User: The target is the bacterial iron-sulfur protein Ycf34: MCICVDCRWVDRCQAYHAVERQHGVDHLSDVPDFEPRSPRIHVSVMDLPGGGAGIEWDVRACSSFTPDPGRWGRLRPGQAVPD
My starting design is an antibody Fv: VH: QVQLQQSDAELVKPGASVKISCKASGYTFTEHYMHWVKQKPEQGLEWIGYIDPEDGETKYNEKFKGKATLTADKSSSTAYMQLNSLTSEDSAVYFCKMNAYLYWGQGTTLTVSS VL: DIVMTQSQKFMSTSLGNRVSVTCKASQNIRMLLAWFQQKPGQSPKTLIYSASYRHSGVPDRFTGSGSGTDFTLTINNVQSEDLAEYFCQQYYSYPLTFGGGTKLEIK

Computed backbone of the complex, before any changes:
């Protein structure tokens, strides 16, 4: 799970916006205006049904990470926090 | 390169107020919270609070509400901490810190002496 | 408030040895932990953030590990300049809280 879901910048962050695009999920914002400092994206490869490979992106560290616990959930009440 | 330059040491009497400054350079001042930390030899490190320099939003450790007031001046890239109603318990080294964990200022020693 | 505990206040070692400094959180903080080094008479310096990521300029003999509640800073091949106090800090929730520190002595 990306640390970004608990980050003050999650709904403005250009790096998290790219994570949303990689995973094919709805954006929190269409116009992210915050450029984070040194986001560290961890890339995992998984097998797909039918023999292809899937790619997961997960931000595990970021120099701009600013703690706001539960922020993603407050922006999308009742939805499961992305994994 | 990131630098946080704090104001000089202060020697003050009980009951006074002081304002400690932290001038930031080497990064975009409004893109990172400025945190403040107190260090005493017997009590270790204590988080005082933060200020968001973009809009002035603050959060305080409950222990320091009423004691500390955090402000920031975007035009000079400088954060400030004012400490009021000083007592000997306020004698410590005070640090500014860029974000929750990245860069520390050099520290400002405050001595409150009667 | 999340209590951060460093159970060893003092550690002594010899040059070239491997030492481990531990930090325990009173609740799950995921990987949202930093390690700082403070040499005598100096301000703290960030070594590790996000439990295991070295900050710029930090020698690779410093490594961080752990997640959840148990965290370790390991110093391989201890050098004389590693004489310092080491603190952990969580940034999972406010107020931010620090461990009590571990003083490393050489010889």
């Amino acid at each position: 799970m990306c640390i970004c879901v608990d980050c003050r910048w999650v709904d403005r962050c250009q790096a998290y916006h790219a994570v949303e695009r990689q995973h094919g999920v709805d954006h929190l914002s269409d116009v992210p205006d915050f450029e984070p400092r040194s986001p560290r994206i961890h890339v995992s490869v998984m097998d797909l049904p039918g023999g292809g490979a899937g790619i997961e992106w997960d931000v595990r560290a970021c120099s701009s990470f600013t703690p706001d616990p539960g922020r993603w959930g407050r922006l999308r009440p009742g939805q499961a926090v992305p994994d | 390169q990131v630098q946080l330059q704090q104001s000089d040491a202060e020697l003050v009497k009980p009951g006074a107020s002081v304002k400690i400054s932290c001038k930031a350079s080497g990064y975009t001042f409004t893109e990172h919270y400025m945190h403040w930390v107190k260090q005493k030899p017997e009590q270790g490190l204590e988080w005082i609070g933060y200020i968001d320099p973009e809009d002035g939003e603050t959060k305080y450790n409950e222990k320091f509400k009423g004691k500390a007031t955090l402000t920031a001046d975007k035009s000079s890239s400088t954060a400030y901490m004012q400490l009021n109603s000083l007592t000997s318990e306020d004698s410590a080294v005070y640090f500014c810190k860029m974000n929750a964990y990245l860069y520390w200022g050099q520290g400002t020693t405050l001595t409150v002496s009667s | 408030d999340i209590v951060m505990t460093q159970s060893q206040k003092f550690m002594s070692t010899s040059l070239g040895n491997r030492v481990s400094v531990t930090c325990k959180a009173s609740q799950n903080i995921r990987m949202l932990l930093a390690w700082f080094q403070q040499k005598p008479g100096q301000s703290p310096k960030t070594l590790i953030y996000s439990a295991s990521y070295r900050h710029s300029g930090v020698p690779d003999r410093f490594t961080g590990s752990g997640s959840g509640t148990d965290f370790t800073l390991t110093i391989n091949n201890v050098q004389s300049e590693d004489l310092a106090e080491y603190f952990c800090q969580q940034y999972y929730s406010y107020p931010l809280t620090f461990g009590g520190g571990t003083k490393l002595e050489i010889k």
How does it sit?

Model: All structures here, and all verdicts on binding, come from computation rather than measurement. H: and L: mark the antibody's heavy and light chains, each numbered sequentially; unprefixed residues are the target's.

The Fv lies across the stretch from R60 to P67. H:N99, H:Y101, L:S50 and L:Y94 hydrogen-bond to its backbone, while L:Y91 rests against F65 and P67. Nearby, H:D52 forms a salt bridge with R8, H:E54 with R12, and L:R30 with D6.

User: If L:Y92->R + L:Y94->F were built, would it bind better than the start?

Model: Probably not; it is predicted to fall short, so the start stays. In CDR-L3, L:Y92 only grazes P69, but L:Y94 hydrogen-bonds to the P67 backbone, which a phenylalanine side chain cannot do. That may matter, though the mutant cannot be placed reliably and the arginine could share the blame.

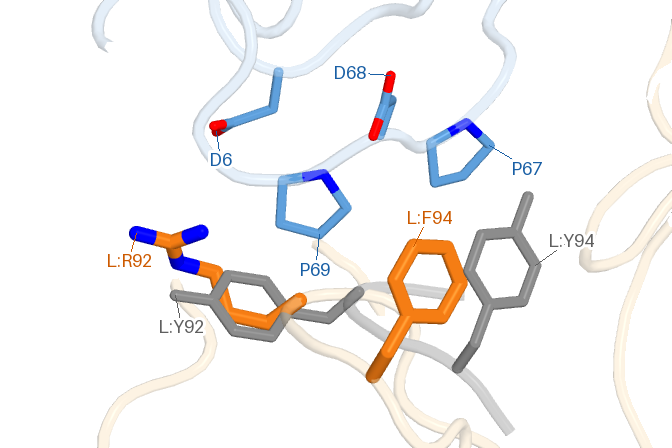
L:Y94->F and L:Y92->R near target D6 and P67 to P69, with old side chains gray, new ones orange and target residues blue. Only one of the repeated predictions is pictured each time, with dashes for its possible hydrogen bonds; the description keeps to bonds found in a majority of the models.

User: Could H:T28->Y + H:Y101->E weaken the interaction?

Model: Unlikely; it should strengthen it, making this the best design so far. In CDR-H1, H:Y28 reaches R37, where threonine had no steady contact. In CDR-H3, position 101 trades its hydrogen bonds to the C62 and F65 backbone for contact with P67. The pose shifts: H:N99 and H:L102 leave S63, and L:R30 leaves M1, while H:E31 gains a salt bridge with R37 and a backbone hydrogen bond to W9. The new seating may explain the gain.

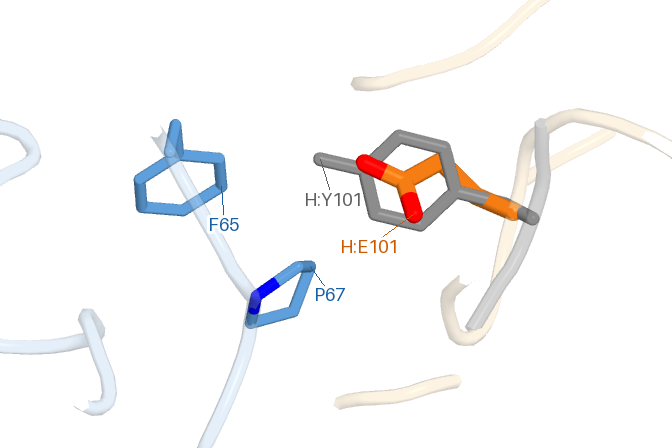
H:Y101->E beside target F65 and P67, with the old binder laid onto the new pose.

User: How does H:Y33->F + L:Y92->N look for binding?

Model: Promising: predicted binding improves, and both mutations are kept. H:F33, in CDR-H1, lies against R8, T66 and D68 as tyrosine did, but loses the hydrogen bond to D68. Position L:92 still just brushes P69. These contacts don't explain the improvement.

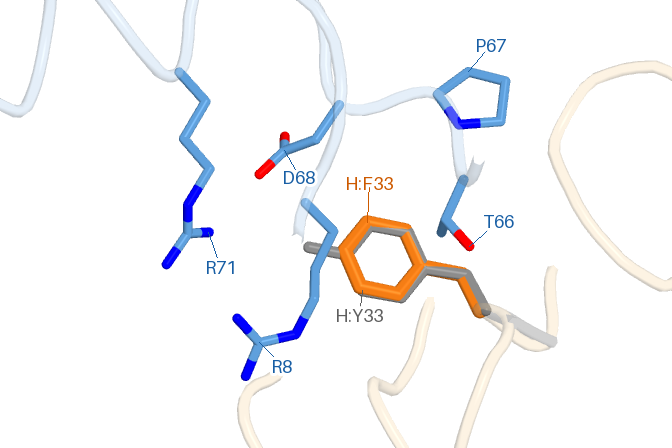
H:Y33->F among target R8, T66 and D68.

User: Say what H:Y28->L + L:S93->R does to the interaction.

Model: Nothing notable; it is expected to hold, and the best design so far stays. Leucine hardly reaches R37, where the ring made good contact, while H:E31 picks up contact with S64. In CDR-L3, arginine skims P69 just as serine did, so both sites seem peripheral.

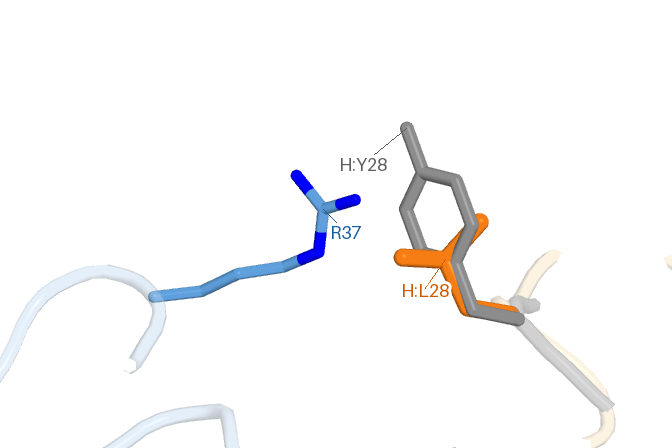
H:Y28->L next to target R37.

User: Would H:T30->P + H:N99->R beat the best design so far?

Model: Probably not; they are predicted to be even, so it is not adopted. In CDR-H3, arginine keeps asparagine's contact with P67 and adds contact with F65, including a hydrogen bond to its backbone. Proline, like threonine, only grazes W9. However, H:Y28 leaves R37, and H:E31 fits less closely against F34 and R37 while gaining contact with S64. Gains and losses may cancel.

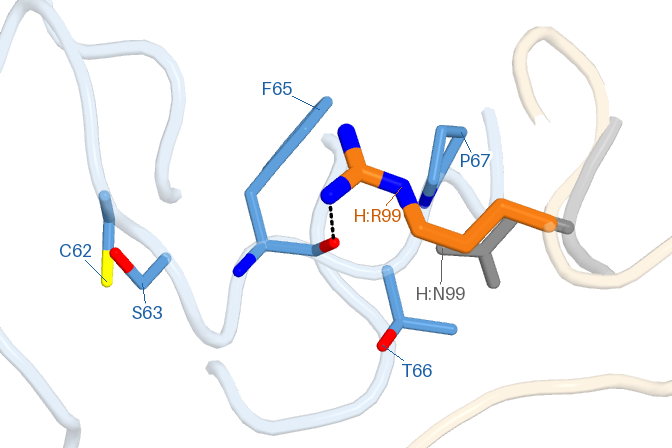
H:N99->R near target F65, T66 and P67.

User: Might H:E31->W + H:F33->N weaken binding?

Model: Yes, it likely weakens it greatly, and the mutant is dropped. H:E31 ties CDR-H1 to W9, F34, R37, S64 and T66, and H:F33 covers R8, T66 and D68. No dependable pose emerges for the mutant. Plausibly, bulky, uncharged tryptophan cannot replace the acid beside R37, and asparagine cannot replace the ring's broad face.

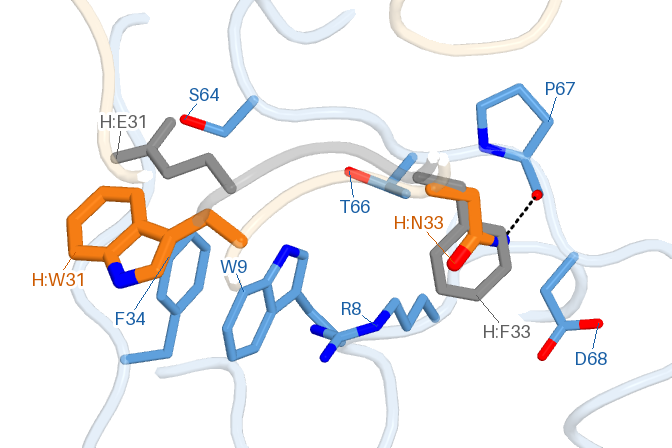
H:E31->W and H:F33->N near target R8, W9, F34, S64 and T66.

User: What is the outlook for H:Y28->D + L:N92->W?

Model: Poor; modelled binding deteriorates, so neither is kept. Despite its opposite charge, aspartate makes no steady contact with R37, and H:E31 loses some contact there too. Tryptophan merely brushes D6 and P69, while L:R30 loses its salt bridge with D6. The large ring may disturb that pairing.

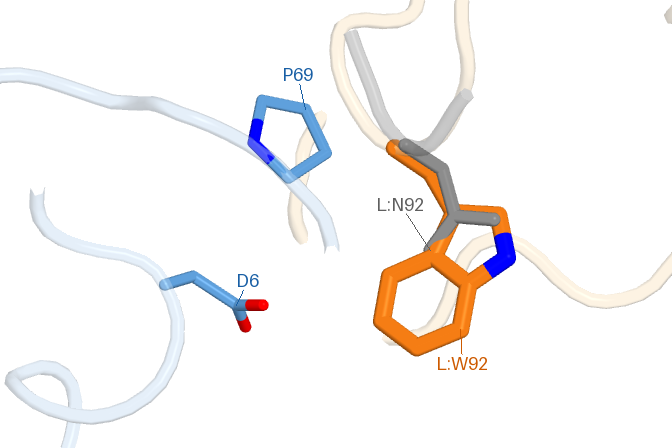
L:N92->W near target D6 and P69.

User: Tell me what H:L102->A + L:L96->F does.

Model: It is predicted to tighten the interaction and becomes the best design so far. In CDR-L3, L:F96 reaches P69, which leucine did not. Position H:102 has no steady target contact either way, but nearby H:A100 now meets P67. Aromatic rings suit proline's nonpolar surface, though the smaller alanine could also help CDR-H3 settle.

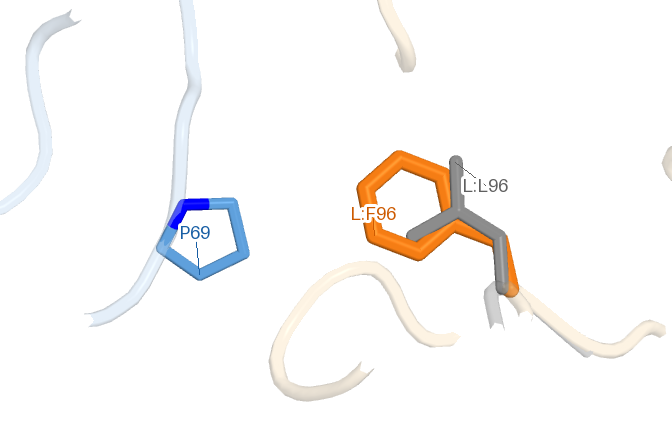
L:L96->F beside target P69.

User: Assuming L:L33->V + L:S93->N were built, would it bind better?

Model: Probably not; the predictions put them level, so nothing is carried forward. Neither leucine nor valine at L:33, in CDR-L1, engages the target, and asparagine passes P69 as lightly as serine.

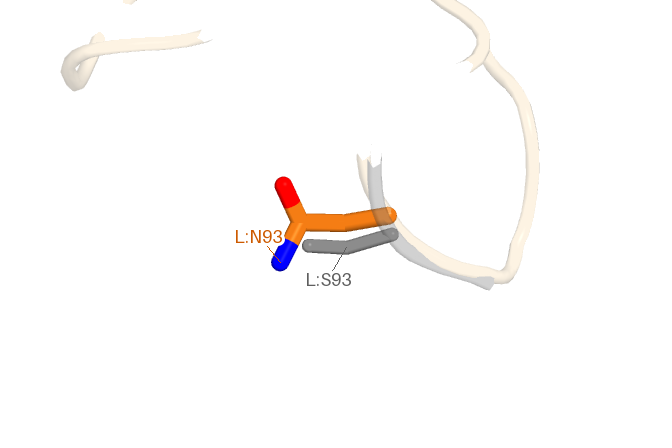
L:S93->N, with no target residue close enough to be drawn.

User: Could L:Y94->G + L:F96->I loosen the interaction?

Model: Yes, a large loss is predicted, and it is set aside. L:Y94 now hydrogen-bonds to D68, and both rings lie against P69. Glycine and isoleucine keep none of this, and H:A100 leaves P67. Removing both rings probably leaves this proline-rich loop unsupported.

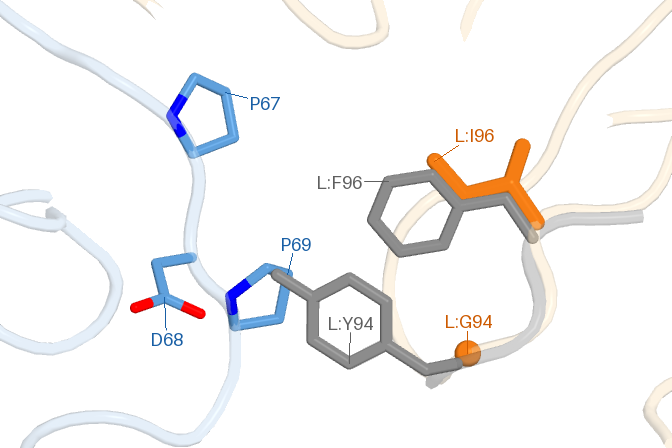
L:Y94->G and L:F96->I near target P67, D68 and P69.

User: How does L:Y91->G + L:Y94->S look?

Model: Very poor; computed binding falls sharply, so both tyrosines stay. L:Y91 rests on P67, while L:Y94 holds D68 and P69. The mutant's placement is too uncertain to read contacts from, but serine's hydroxyl probably cannot reach as far as tyrosine's, and glycine offers no side chain to cover a proline.

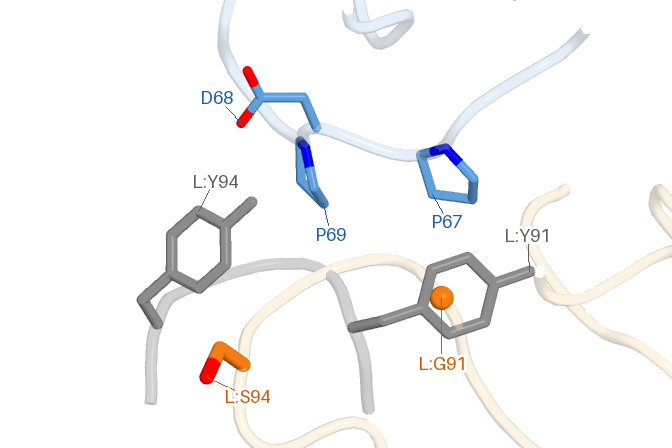
L:Y94->S and L:Y91->G near target P67, D68 and P69.

User: Say what H:Y28->F + H:F33->Y does.

Model: Nothing notable; predicted binding holds, and the best design so far stands. H:F28 meets R37 as tyrosine did. H:Y33 keeps the contacts with R8, T66 and D68 and restores the hydrogen bond to D68. Neither hydroxyl seems decisive, which hints that the earlier gain owed something to L:Y92->N.

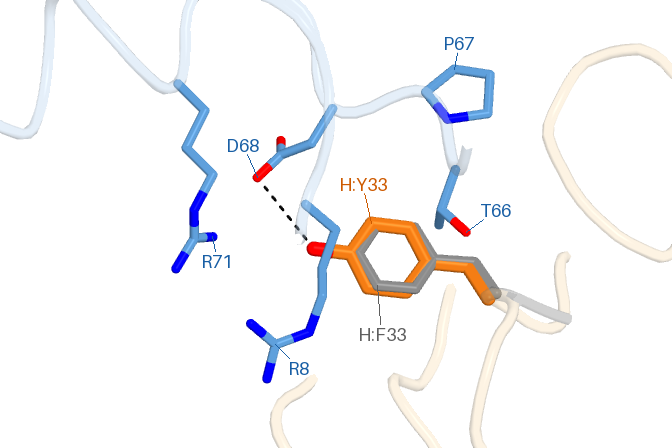
H:F33->Y among target R8, T66 and D68.

User: Would H:Y28->F + H:D52->T outdo the best design so far?

Model: Probably not; it is expected to bind less well and is dropped. H:F28 still meets R37, but threonine in CDR-H2 only grazes R8, replacing aspartate's salt bridge. H:H32 loses its hydrogen bonds to the S63 and F65 backbone, and H:N99 its bond to F65. Since H:F28 seemed harmless before, threonine is the likelier cause, perhaps through these wider losses.

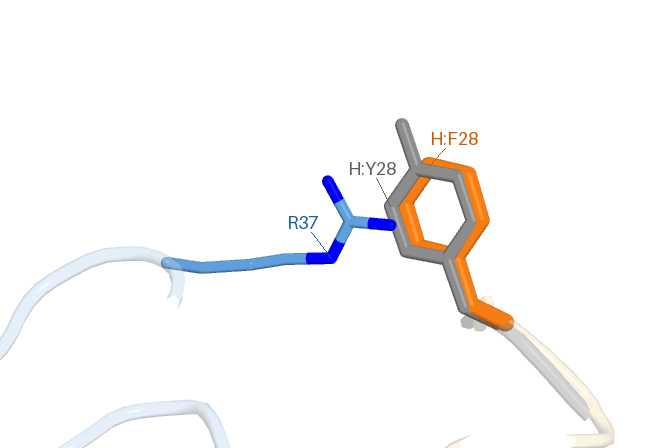
H:Y28->F next to target R37.

User: Could H:T30->V + L:Y91->K weaken binding?

Model: Yes, likely by a lot, so it is not kept. No trustworthy pose is found. H:T30 only skims W9 and accepted proline earlier, whereas L:Y91 lies against P67. Suspicion falls on lysine, a flexible, charged substitute for a flat ring, though the pair leaves that unproven.

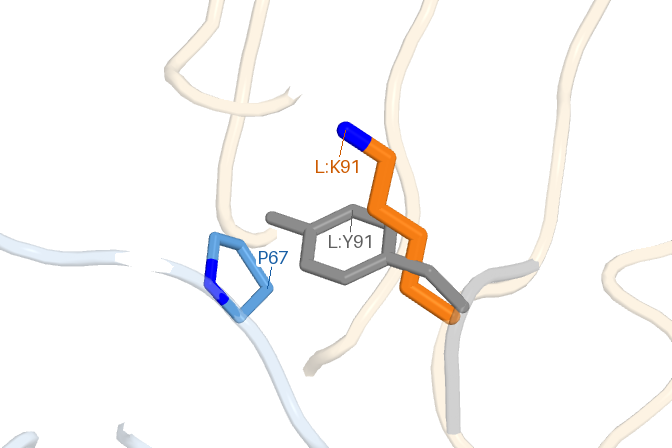
L:Y91->K near target P67, with the mutant laid onto the earlier design's pose.

User: How about H:Y28->A + H:D52->S for binding?

Model: Unremarkable, with predicted binding unchanged, so it is not adopted. Alanine loses R37, and serine loses the salt bridge with R8. But H:E54 now pairs with R8, and H:E57 with R71, although H:E57 also nears the like-charged D68. These new bridges may compensate, which would explain why serine fares better than threonine did.

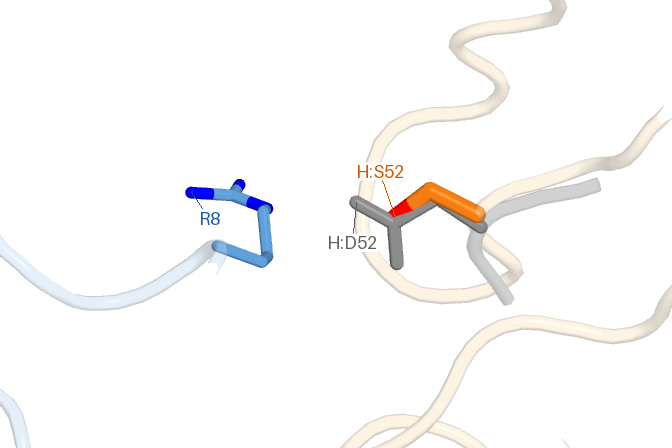
H:D52->S beside target R8.

User: Describe the effect of H:E54->D + L:R30->Y.

Model: It is predicted to loosen the interaction greatly and is discarded. In CDR-H2, aspartate keeps glutamate's contact with W9 and salt bridge with R12, and adds a bridge to R8. In CDR-L1, tyrosine gives up arginine's salt bridge with D6 and finds no replacement. H:A100 also leaves P67. Losing the positive charge opposite D6 looks the likelier cause.

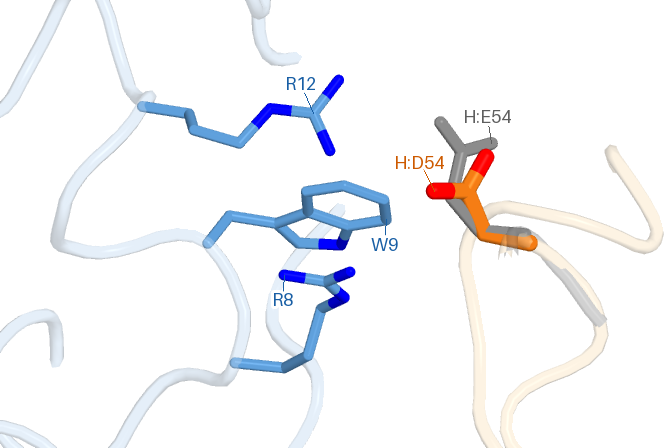
H:E54->D near target R8, W9 and R12.

User: If H:Y28->L + H:T30->N were built, would it bind better?

Model: Probably not; they should be even, so the best design so far stays. Leucine again hardly reaches R37, H:E31 loses some contact there, and asparagine grazes W9 as threonine did. This edge of CDR-H1 appears forgiving.

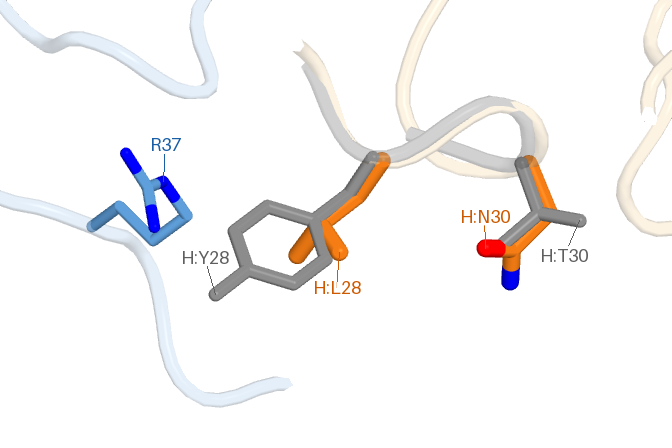
H:Y28->L and H:T30->N, with target R37.

User: Which design is best overall?

Model: The one carrying H:T28->Y + H:Y33->F + H:Y101->E + H:L102->A + L:Y92->N + L:L96->F. It has a confidently modelled interface and is predicted to bind far better than the start.
Its sequence is: VH: QVQLQQSDAELVKPGASVKISCKASGYYFTEHFMHWVKQKPEQGLEWIGYIDPEDGETKYNEKFKGKATLTADKSSSTAYMQLNSLTSEDSAVYFCKMNAEAYWGQGTTLTVSS VL: DIVMTQSQKFMSTSLGNRVSVTCKASQNIRMLLAWFQQKPGQSPKTLIYSASYRHSGVPDRFTGSGSGTDFTLTINNVQSEDLAEYFCQQYNSYPFTFGGGTKLEIK

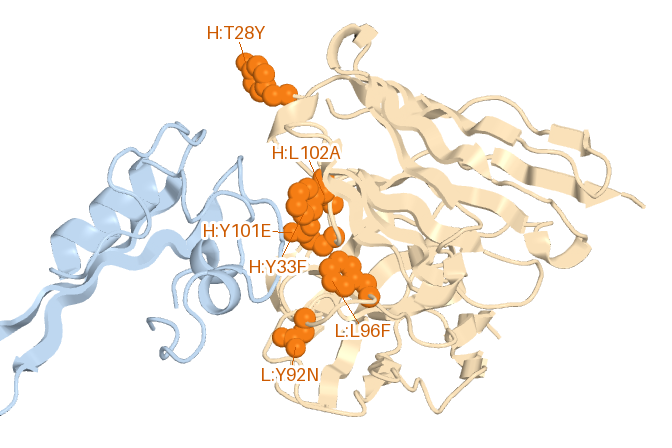
The whole final complex, with the target pale blue, the binder pale orange and side chains that differ from the start as orange spheres.

User: What does this target want from a binder?

Model: The site is mostly loops, and the predictions favor covering its prolines with aromatic rings: L:Y91 on P67, and L:Y94 and L:F96 on P69, with L:Y94 also hydrogen-bonding to D68. H:A100 and H:E101 add contact with P67. Either phenylalanine or tyrosine suits H:33, against R8, T66 and D68, while polar H:H32 and H:N99 hold the backbone at S63 and F65.

They also favor complementary charges: H:E31 facing R37, the acidic H:D52, H:E54 and H:D55 facing R8 and R12, and L:R30 facing D6. H:D52 appears replaceable when a neighboring acid takes over. H:28, H:30, L:33 and L:93 tolerate the changes seen in the even mutants.

The predictions argue against stripping the CDR-L3 rings, replacing H:E31 and H:F33 together, putting threonine at H:52 or tryptophan at L:92, and losing the charge at L:30. Because every mutant paired its mutations, each single-position preference remains an inference.